# Reading an interface one mutation at a time: a nanobody against a RelE/ParE family toxin

The target is a type II toxin-antitoxin system RelE/ParE family toxin from *Shewanella*; the sequence below may be one domain of it. Toxins of this kind hold back bacterial growth unless a partner antitoxin neutralises them. The binder is a nanobody, a single antibody domain of 113 residues.

Target sequence: MIDLNTVISDVAIWTLEDIESFYTPYIGADRAADLTESLLRDTVSAIEEDPERYRFSARLADKGVRLRERITPDGQFTAIYDFDGETIEVLLFMSTKQDIESLLHRYMIVK

Starting binder sequence: DVQLQASGGGSVQAGGSLRLSCVASQNFEDIYWIGWYRQVPGSQRERVALIVGKNPAYAGSVEGRFTISRDNAKNSIYLQMNNLKPEDSAVYYCRASHGRAYWGQGTQVTVSS

In silico complex, binder last:
Amino acid sequence: MIDLNTVISDVAIWTLEDIESFYTPYIGADRAADLTESLLRDTVSAIEEDPERYRFSARLADKGVRLRERITPDGQFTAIYDFDGETIEVLLFMSTKQDIESLLHRYMIVK
Amino acid sequence: DVQLQASGGGSVQAGGSLRLSCVASQNFEDIYWIGWYRQVPGSQRERVALIVGKNPAYAGSVEGRFTISRDNAKNSIYLQMNNLKPEDSAVYYCRASHGRAYWGQGTQVTVSS
Repeated sequence: MIDLNTVISDVAIWTLEDIESFYTPYIGADRAADLTESLLRDTVSAIEEDPERYRFSARLADKGVRLRERITPDGQFTAIYDFDGETIEVLLFMSTKQDIESLLHRYMIVK
Repeated sequence: DVQLQASGGGSVQAGGSLRLSCVASQNFEDIYWIGWYRQVPGSQRERVALIVGKNPAYAGSVEGRFTISRDNAKNSIYLQMNNLKPEDSAVYYCRASHGRAYWGQGTQVTVSS
């Protein structure tokens, strides 16, 4: 296993908390916490296995932003990350139902 | 199962400091997501400070005043709270995620103006 440097941004943590808060009234606090923990751990593990495996986001490319996206196997969530050849930076998590442009503006990642 | 024991709460005047401690019953190294939340009666529990892996994150209202730290040898996390304000008054809970959420019993922080 290659020993990679992985950084999880403050925004990524905030977006995981938003997901947890959104699901808590529907599935309960324990299951929502399990969901976000699993999402984080599975995402980091998958990206570390092959950081260049996942494609650049087409929507972000239309806005001139070159960031990679990983969609979970069940299609429910997307992680946005960057890889510079040495460091993986996980930038945000979102439900596939969320508007990525609005989320990026909300957290001041772009414009 | 993880059992969490929170301590260090109390009453202080505005501008004062407190240090909260949370001790886990098991080795912290397998716990990737751990931190502090707080709750005022009648409100939802809110995030204060978290450590995810090696990365701390803070609520905007406490950034620059609160510092979270982790000591894996003692299975503990700490919250150093400086320049406390009356709006910081709440019950503070530590939380760990390990297949499910585990919560400490809470410790009361009361800040007088």

Residues are numbered sequentially along each chain as shown.

The site on the target is largely helical, with one short strand, T6 to I8, at its edge. It mixes greasy residues (I8, I13, L16, L40, V44) with many acids (D10, E17, D30, D34, E37, E48). R41 is a basic residue among them. The nanobody approaches with its three variable loops, CDR1, CDR2 and CDR3.

Every structure here is modelled, and every effect on binding is a computed score rather than a laboratory measurement. Each variant is compared with the running best, which at first is the starting binder. The model finds no reliable placement for that binder, so its contacts cannot be described.

## Variant 1: W33L/H98E

Introducing W33L/H98E into the binder lowers its predicted affinity for the target. W33 sits in CDR1 and H98 in CDR3. The first mutation swaps a large aromatic side chain for a smaller greasy one, and the second puts an acid where histidine was. Neither the old nor the new binder is placed reliably, so the contacts offer no explanation. The starting binder remains the running best.

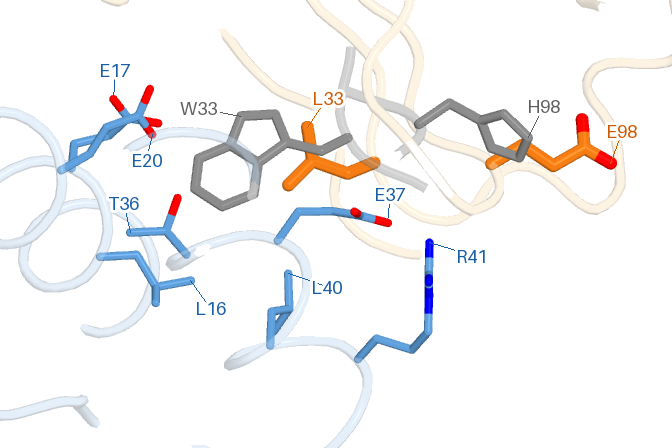
Close-up of W33L and H98E near target residues L16, E17, E37, L40 and R41, with the old side chains in gray, the new ones in orange and the target's residues in blue. Dashes in these pictures mark polar contacts in a single prediction; some don't hold up in repeat predictions, and the text doesn't count them.

## Variant 2: Y32F/N55Q/A57H/G99Q

Were the binder to take on Y32F/N55Q/A57H/G99Q, the result would be a predicted improvement in binding. The model now has a placement to show. In CDR1, F32 rests on the target's L40 and V44. In CDR2, Q55 touches V7 and hydrogen-bonds to the backbone of I8, while H57 bonds to that same backbone and to D10, and lies against I8 and I13. Q99, in CDR3, makes only light contact with D34 and E37. Polar side chains probably suit the strand because its backbone offers hydrogen bonds, though the four mutations cannot be credited separately. This variant becomes the running best.

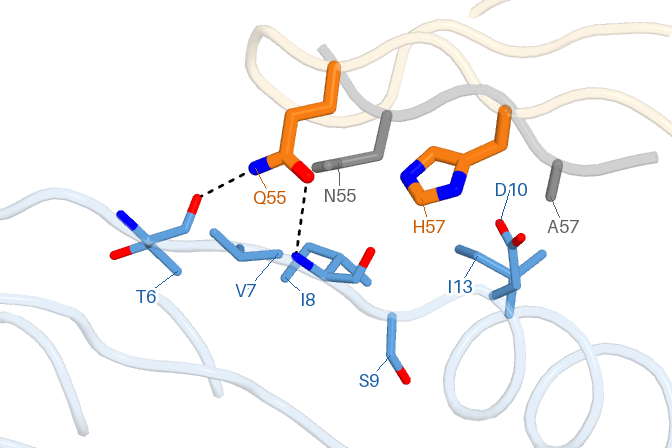
Close-up of A57H and N55Q beside target residues V7, I8, D10 and I13.

## Variant 3: F32Y/H57Y/R95Y

The verdict on F32Y/H57Y/R95Y is reduced binding, as predicted. In the running best, F32 covers L40 and V44, H57 serves I8, I13 and D10, and R95 of CDR3 forms a salt bridge with the target's E20 and a hydrogen bond to the backbone of A33. With three tyrosines, the model loses its reliable placement. One likely factor is that tyrosine carries no positive charge to replace arginine's at position 95, but the mutations came together. The running best stands.

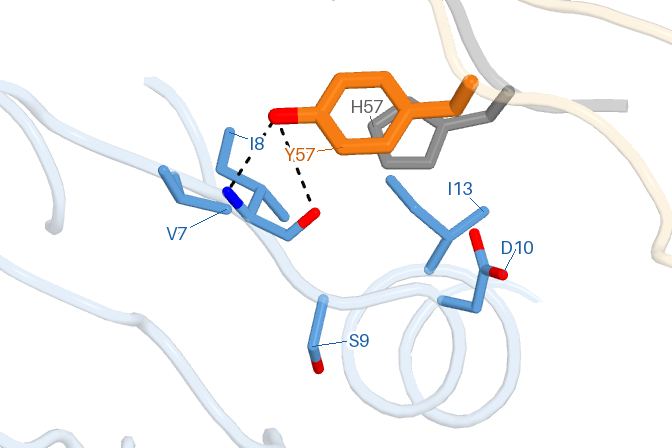
Close-up of H57Y beside target residues I8, D10 and I13.

## Variant 4: G53K/S97K

When G53K/S97K is introduced into the running best, predicted binding to the target improves. G53, in CDR2, has no steady contact; K53 reaches T6, I8 and V44 and forms a salt bridge with E48. In CDR3, S97 touches E37, whereas K97 also meets A33, hydrogen-bonds to T36 and pairs with E20. Two positive charges facing an acidic surface are a plausible reason for the gain. Elsewhere, the binder's own D30 gains a backbone hydrogen bond to R41. Both lysines are carried forward.

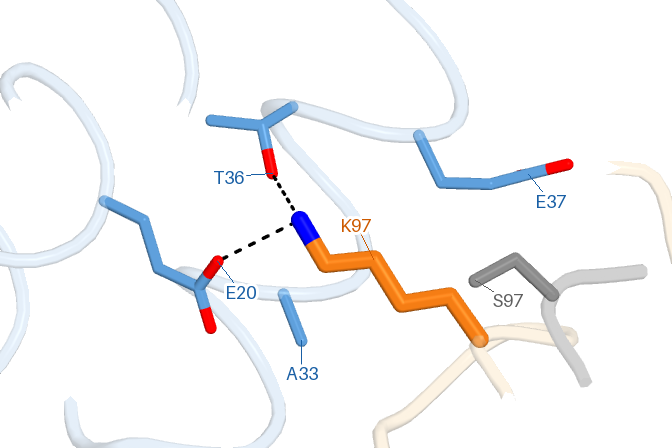
Close-up of S97K beside target residues E20, A33, T36 and E37.

## Variant 5: W33L/H98D

Versus the running best, the W33L/H98D variant is probably the weaker binder, and the predicted drop is large. W33 lies against the target's L16 and L40; L33 leaves both and touches E37 instead. H98 had no steady contact, and D98 meets R41 only lightly. The smaller leucine probably cannot cover the greasy patch that tryptophan covers. Contacts from V52 to I13 and from K53 to T6 also vanish. The running best is unchanged.

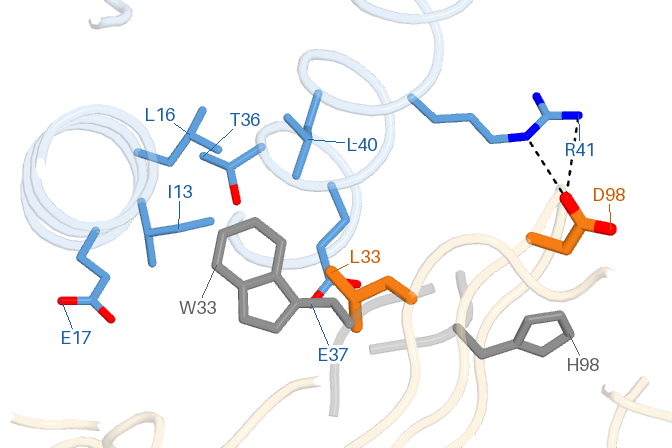
Close-up of W33L and H98D beside target residues L16, E37, L40 and R41.

## Variant 6: F32L/L50R/Y58M

Summary line: F32L/L50R/Y58M and predicted binding to the target. Direction: downward, and by a wide margin. F32 rests on L40 and R41, while L50 and Y58, both in CDR2, touch their neighbours lightly: I13 and E17 for L50, D10 for Y58. The variant has no dependable placement. Losing the aromatic ring at 32 may contribute, but nothing separates it from the other two mutations. The running best stays.

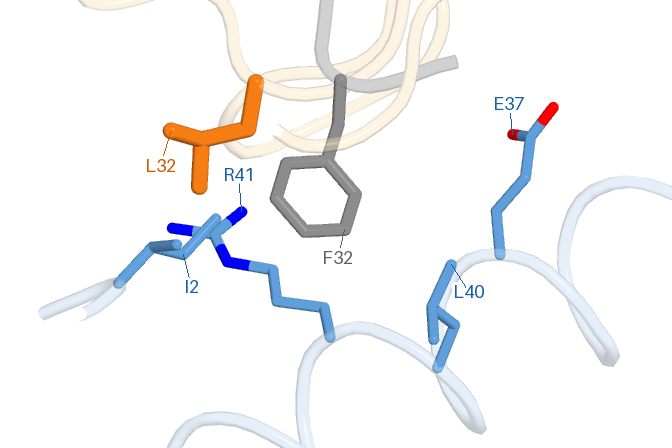
Close-up of F32L beside target residues E37, L40 and R41.

## Variant 7: F32Y/A101G

Introducing F32Y/A101G into the binder raises its predicted affinity for the target. Y32 keeps the contacts of F32, against L40 and R41. In CDR3, G101 touches the target's D30 and A33 as lightly as A101 did. The one listed gain is indirect: W33 now also lies against E17. These contacts hardly account for the improvement. Both mutations pass into the running best.

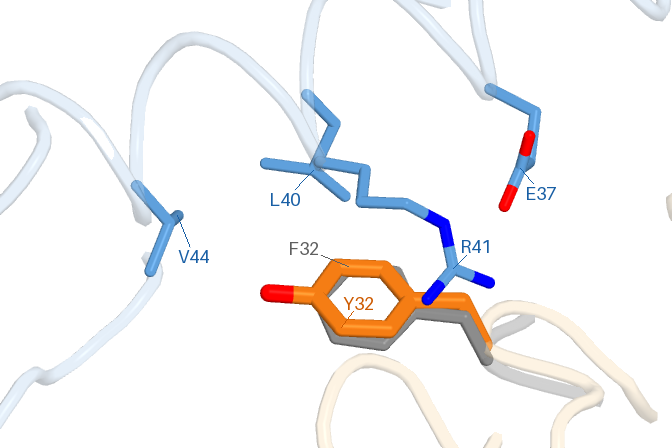
Close-up of F32Y beside target residues L40, R41 and V44.

## Variant 8: Y32F/R100P

Were the binder to take on Y32F/R100P, the result would be a predicted loss of binding. F32 holds the same L40 and R41 as Y32. The visible change is in CDR3, where R100 has a salt bridge with the target's D30 and P100 only grazes that residue. Proline has no charge to offer the acid, which probably hurts. The salt bridge from R95 to E20 also disappears, while K97 gains contact with T36. The running best keeps Y32 and R100.

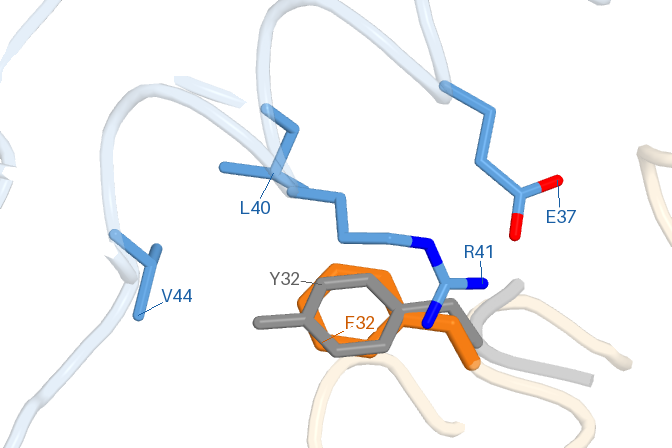
Close-up of Y32F beside target residues L40, R41 and V44.

## Variant 9: I34L/H98D

The verdict on I34L/H98D is reduced binding, again a prediction. I34, in CDR1, has no steady contact with the target, and neither does L34. D98 comes lightly against D34, where two like charges probably sit poorly together. R100 also loses its contact and salt bridge with the target's D30. The running best remains.

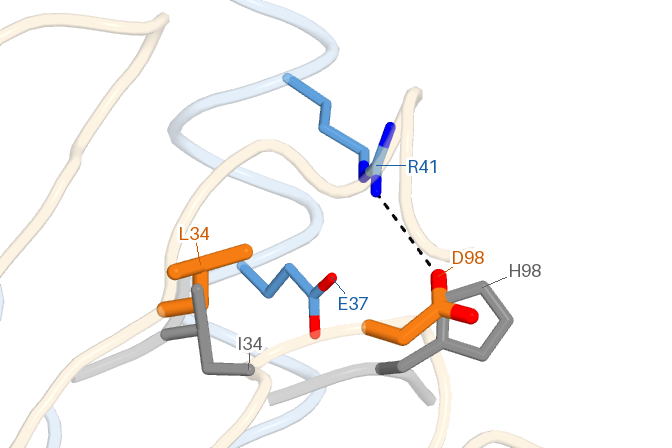
Close-up of H98D and I34L near target residues E37 and R41.

## Variant 10: Y32W/V52Y/R95T/R100H

When Y32W/V52Y/R95T/R100H is introduced into the running best, predicted binding to the target declines sharply. Before the change, Y32 covers L40 and R41, V52 of CDR2 touches I13, R95 pairs with E20 and R100 pairs with the target's D30. Afterwards there is no trustworthy placement. Threonine cannot replace arginine's charge, a likely part of the problem, but four simultaneous mutations leave the blame shared. The running best is kept.

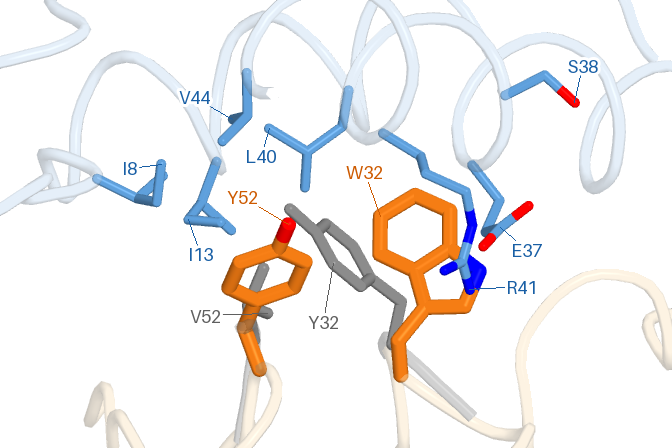
Close-up of Y32W and V52Y, with the variant laid onto the earlier design's pose, near target residues I8, I13, L40, R41 and V44.

## Variant 11: D30T/Y32R

Versus the running best, the D30T/Y32R variant is probably the weaker binder, by a large predicted margin. The binder's D30 gives R41 a backbone hydrogen bond, and Y32 lies against L40 and R41. T30 and R32 keep no steady contact. A positive charge at 32 probably fits badly beside the target's own R41. W33 also loses I13, and H57 its bond to the backbone of I8. The running best holds.

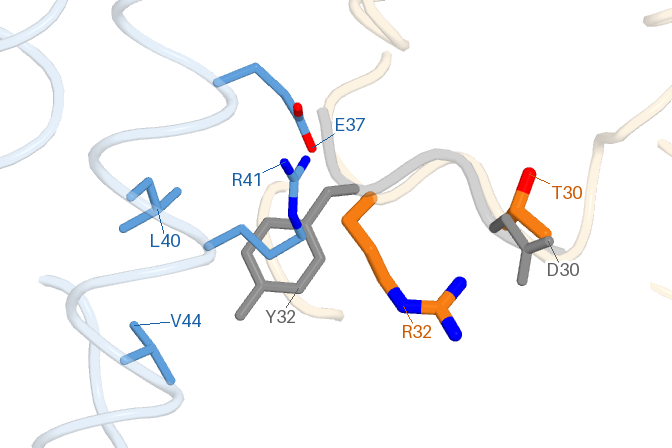
Close-up of Y32R and D30T near target residues E37, L40, R41 and V44.

## Variant 12: I31F/Y32F/K97S

Summary line: I31F/Y32F/K97S and predicted binding to the target. Direction: upward. The binder shifts on the surface. F31, in CDR1, has no steady contact, as I31 had none; F32 touches V44 as well as L40 and R41. S97 gives up the lysine's salt bridge with E20 and keeps a hydrogen bond to E37. W33 gains E37 but loses I13 and E17, V52 moves onto L40, and Q55 regains V7. The contacts show a trade rather than a clear cause. All three mutations enter the running best, returning position 97 to its original serine.

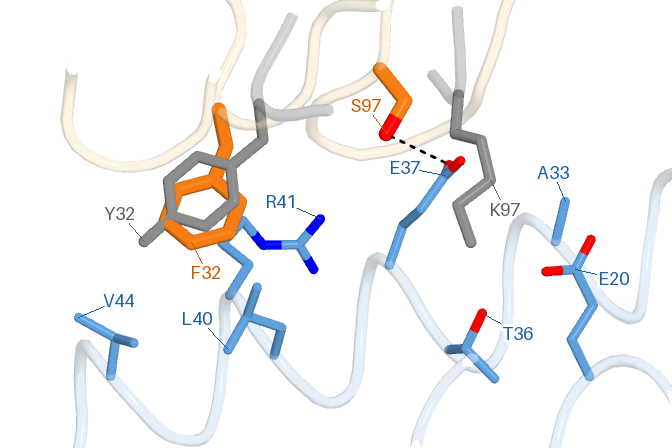
Close-up of Y32F and K97S near target residues E20, E37, L40, R41 and V44.

## Variant 13: H98D/R100P

Introducing H98D/R100P into the binder keeps its predicted affinity for the target about the same. In the shifted pose, H98 makes a backbone hydrogen bond to R41; D98 forms a salt bridge with it instead. R100 now only brushes D34, and so does P100. One contact is exchanged for another and little is lost at 100, which fits a level result. With no gain, the running best keeps H98 and R100.

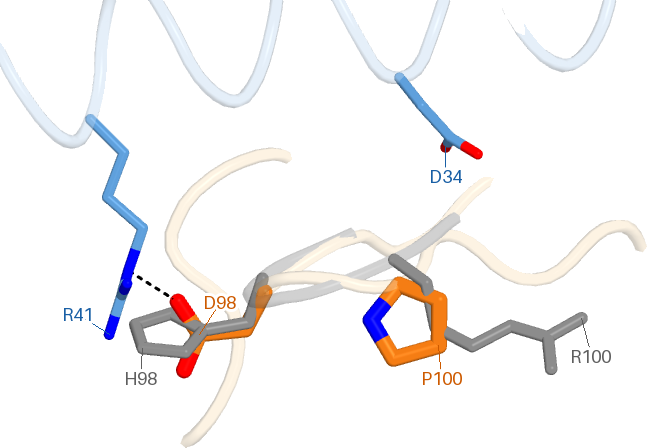
Close-up of H98D and R100P beside target residues D34 and R41.

## Variant 14: F32V/W33Y/G101S

Were the binder to take on F32V/W33Y/G101S, the result would be a large predicted loss of binding. V32 has no steady contact where F32 covered L40, R41 and V44. Y33 keeps L40 but loses L16 and E37. S101 keeps the backbone hydrogen bond to D34 and adds one from its side chain to the backbone of A33, yet the whole is worse. The smaller side chains in CDR1 probably cover too little greasy surface. The running best stands.

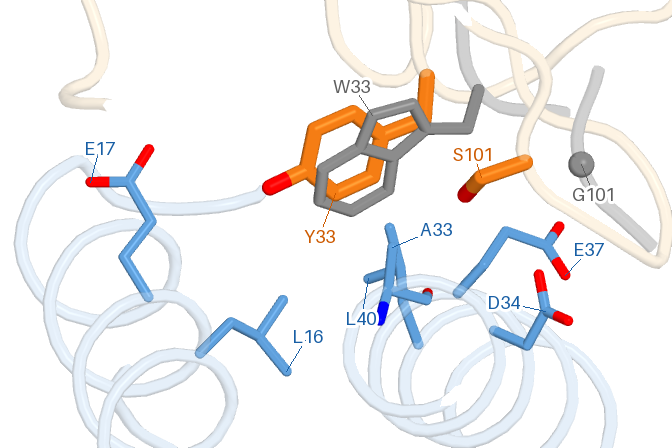
Close-up of W33Y and G101S beside target residues L16, A33, D34, E37 and L40.

## Variant 15: W33N/R95H/H98R/G101R

The verdict on W33N/R95H/H98R/G101R is strongly reduced binding, by prediction. N33 only skims E37 and L40. H95 keeps a hydrogen bond to E37 but not the salt bridges R95 has with D34 and E37. R98 retains the backbone bond to R41, and R101 touches A33 and E37. Small, polar asparagine is probably a poor stand-in for tryptophan against greasy residues, though its share of the loss is unknown. The running best remains.

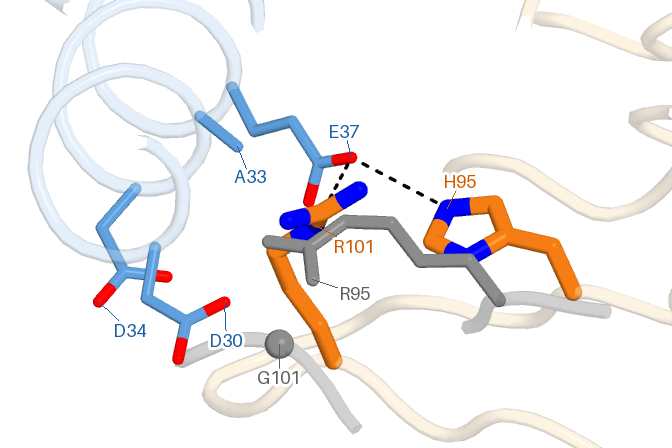
Close-up of G101R and R95H beside target residues D30, A33, D34 and E37.

## Variant 16: L50S/Q55R/R95S/S97N

When L50S/Q55R/R95S/S97N is introduced into the running best, predicted binding to the target declines steeply. L50 lies on I13, Q55 bonds to the backbone of T6 and I8, R95 pairs with D34 and E37, and S97 hydrogen-bonds to E37. The variant cannot be placed with any assurance. Serine at 95 has no charge for the two acids, a probable but unisolated cause. The running best is retained.

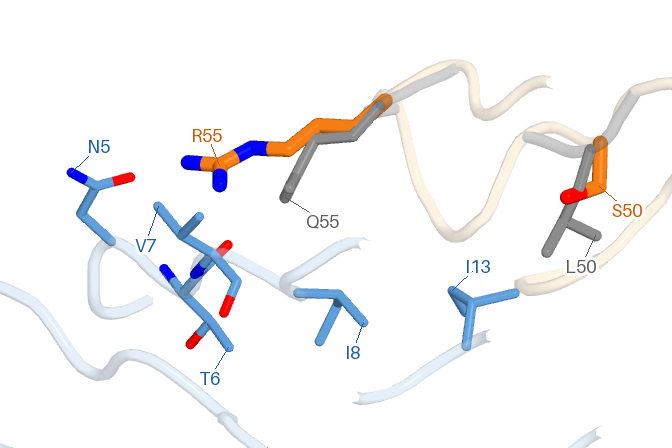
Close-up of Q55R and L50S, with the variant laid onto the earlier design's pose, near target residues T6, V7, I8 and I13.

## Variant 17: V52G/S97R

Versus the running best, the V52G/S97R variant is probably the weaker binder, and much the weaker by prediction. R97 forms salt bridges with E17 and E20, bonds to T36 and touches L16. G52 loses L40 and only grazes D10. The whole binder sits differently, so new charge pairs at one position evidently do not guarantee a better predicted interface. The contacts alone do not settle why the total is so much worse. The running best is unchanged.

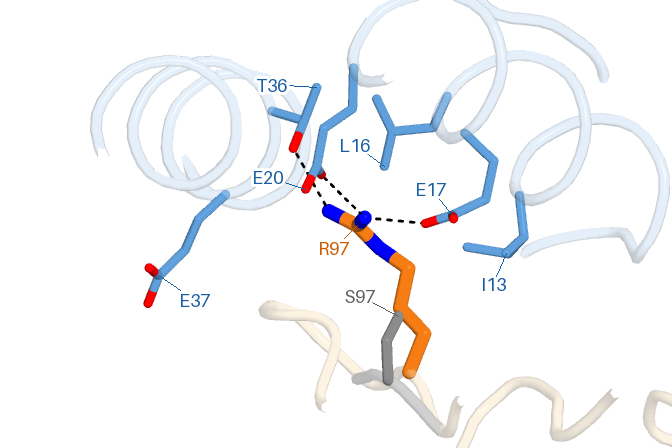
Close-up of S97R, with the old binder laid onto the new pose, near target residues L16, E17, E20, T36 and E37.

## The overall best

The overall best is the binder formed at variant 12, predicted to be far better than the start. It differs from it by I31F, Y32F, G53K, N55Q, A57H, G99Q and A101G.

Final binder sequence: DVQLQASGGGSVQAGGSLRLSCVASQNFEDFFWIGWYRQVPGSQRERVALIVKKQPHYAGSVEGRFTISRDNAKNSIYLQMNNLKPEDSAVYYCRASHQRGYWGQGTQVTVSS

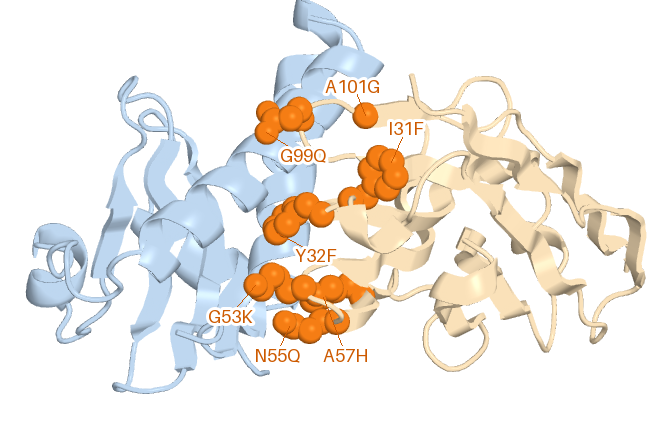
The whole final complex, with the target in pale blue, the binder in pale orange and the side chains that differ from the start as orange spheres.

## What this target wants from a binder

The predictions favor an aromatic pair in CDR1. Position 32 works as phenylalanine or tyrosine over L40 and R41; leucine, valine, arginine and tryptophan there all appear in losing variants, though always with other mutations. Position 33 favors tryptophan, against L16, E37 and L40. Leucine, tyrosine and asparagine each coincide with a loss.

In CDR2, the favored pattern is polar side chains along the strand and greasy ones over the helices. Q55 and H57 bond to the strand's backbone, K53 pairs with E48, and L50 and V52 cover I13 and L40. Replacements at 50, 52, 55 and 57 occur only in losing combinations, so keeping these residues is the cautious choice.

In CDR3, arginine at 95 looks valuable because it answers the target's acids; tyrosine, threonine, histidine and serine all accompany losses. Position 97 is subtler: lysine and serine each appear in improvements, so a positive charge is not essential there. An acid at 98 has brought no predicted gain, even when it pairs with R41. At 101, glycine is favored over the serine and arginine tried, with the same doubt about shared blame.

The broad advice is to cover the greasy patch with large aromatics, meet the acids with well-placed positive charge, and avoid shrinking the side chains at 32 and 33. An added contact is worth having only if the rest of the interface stays in place.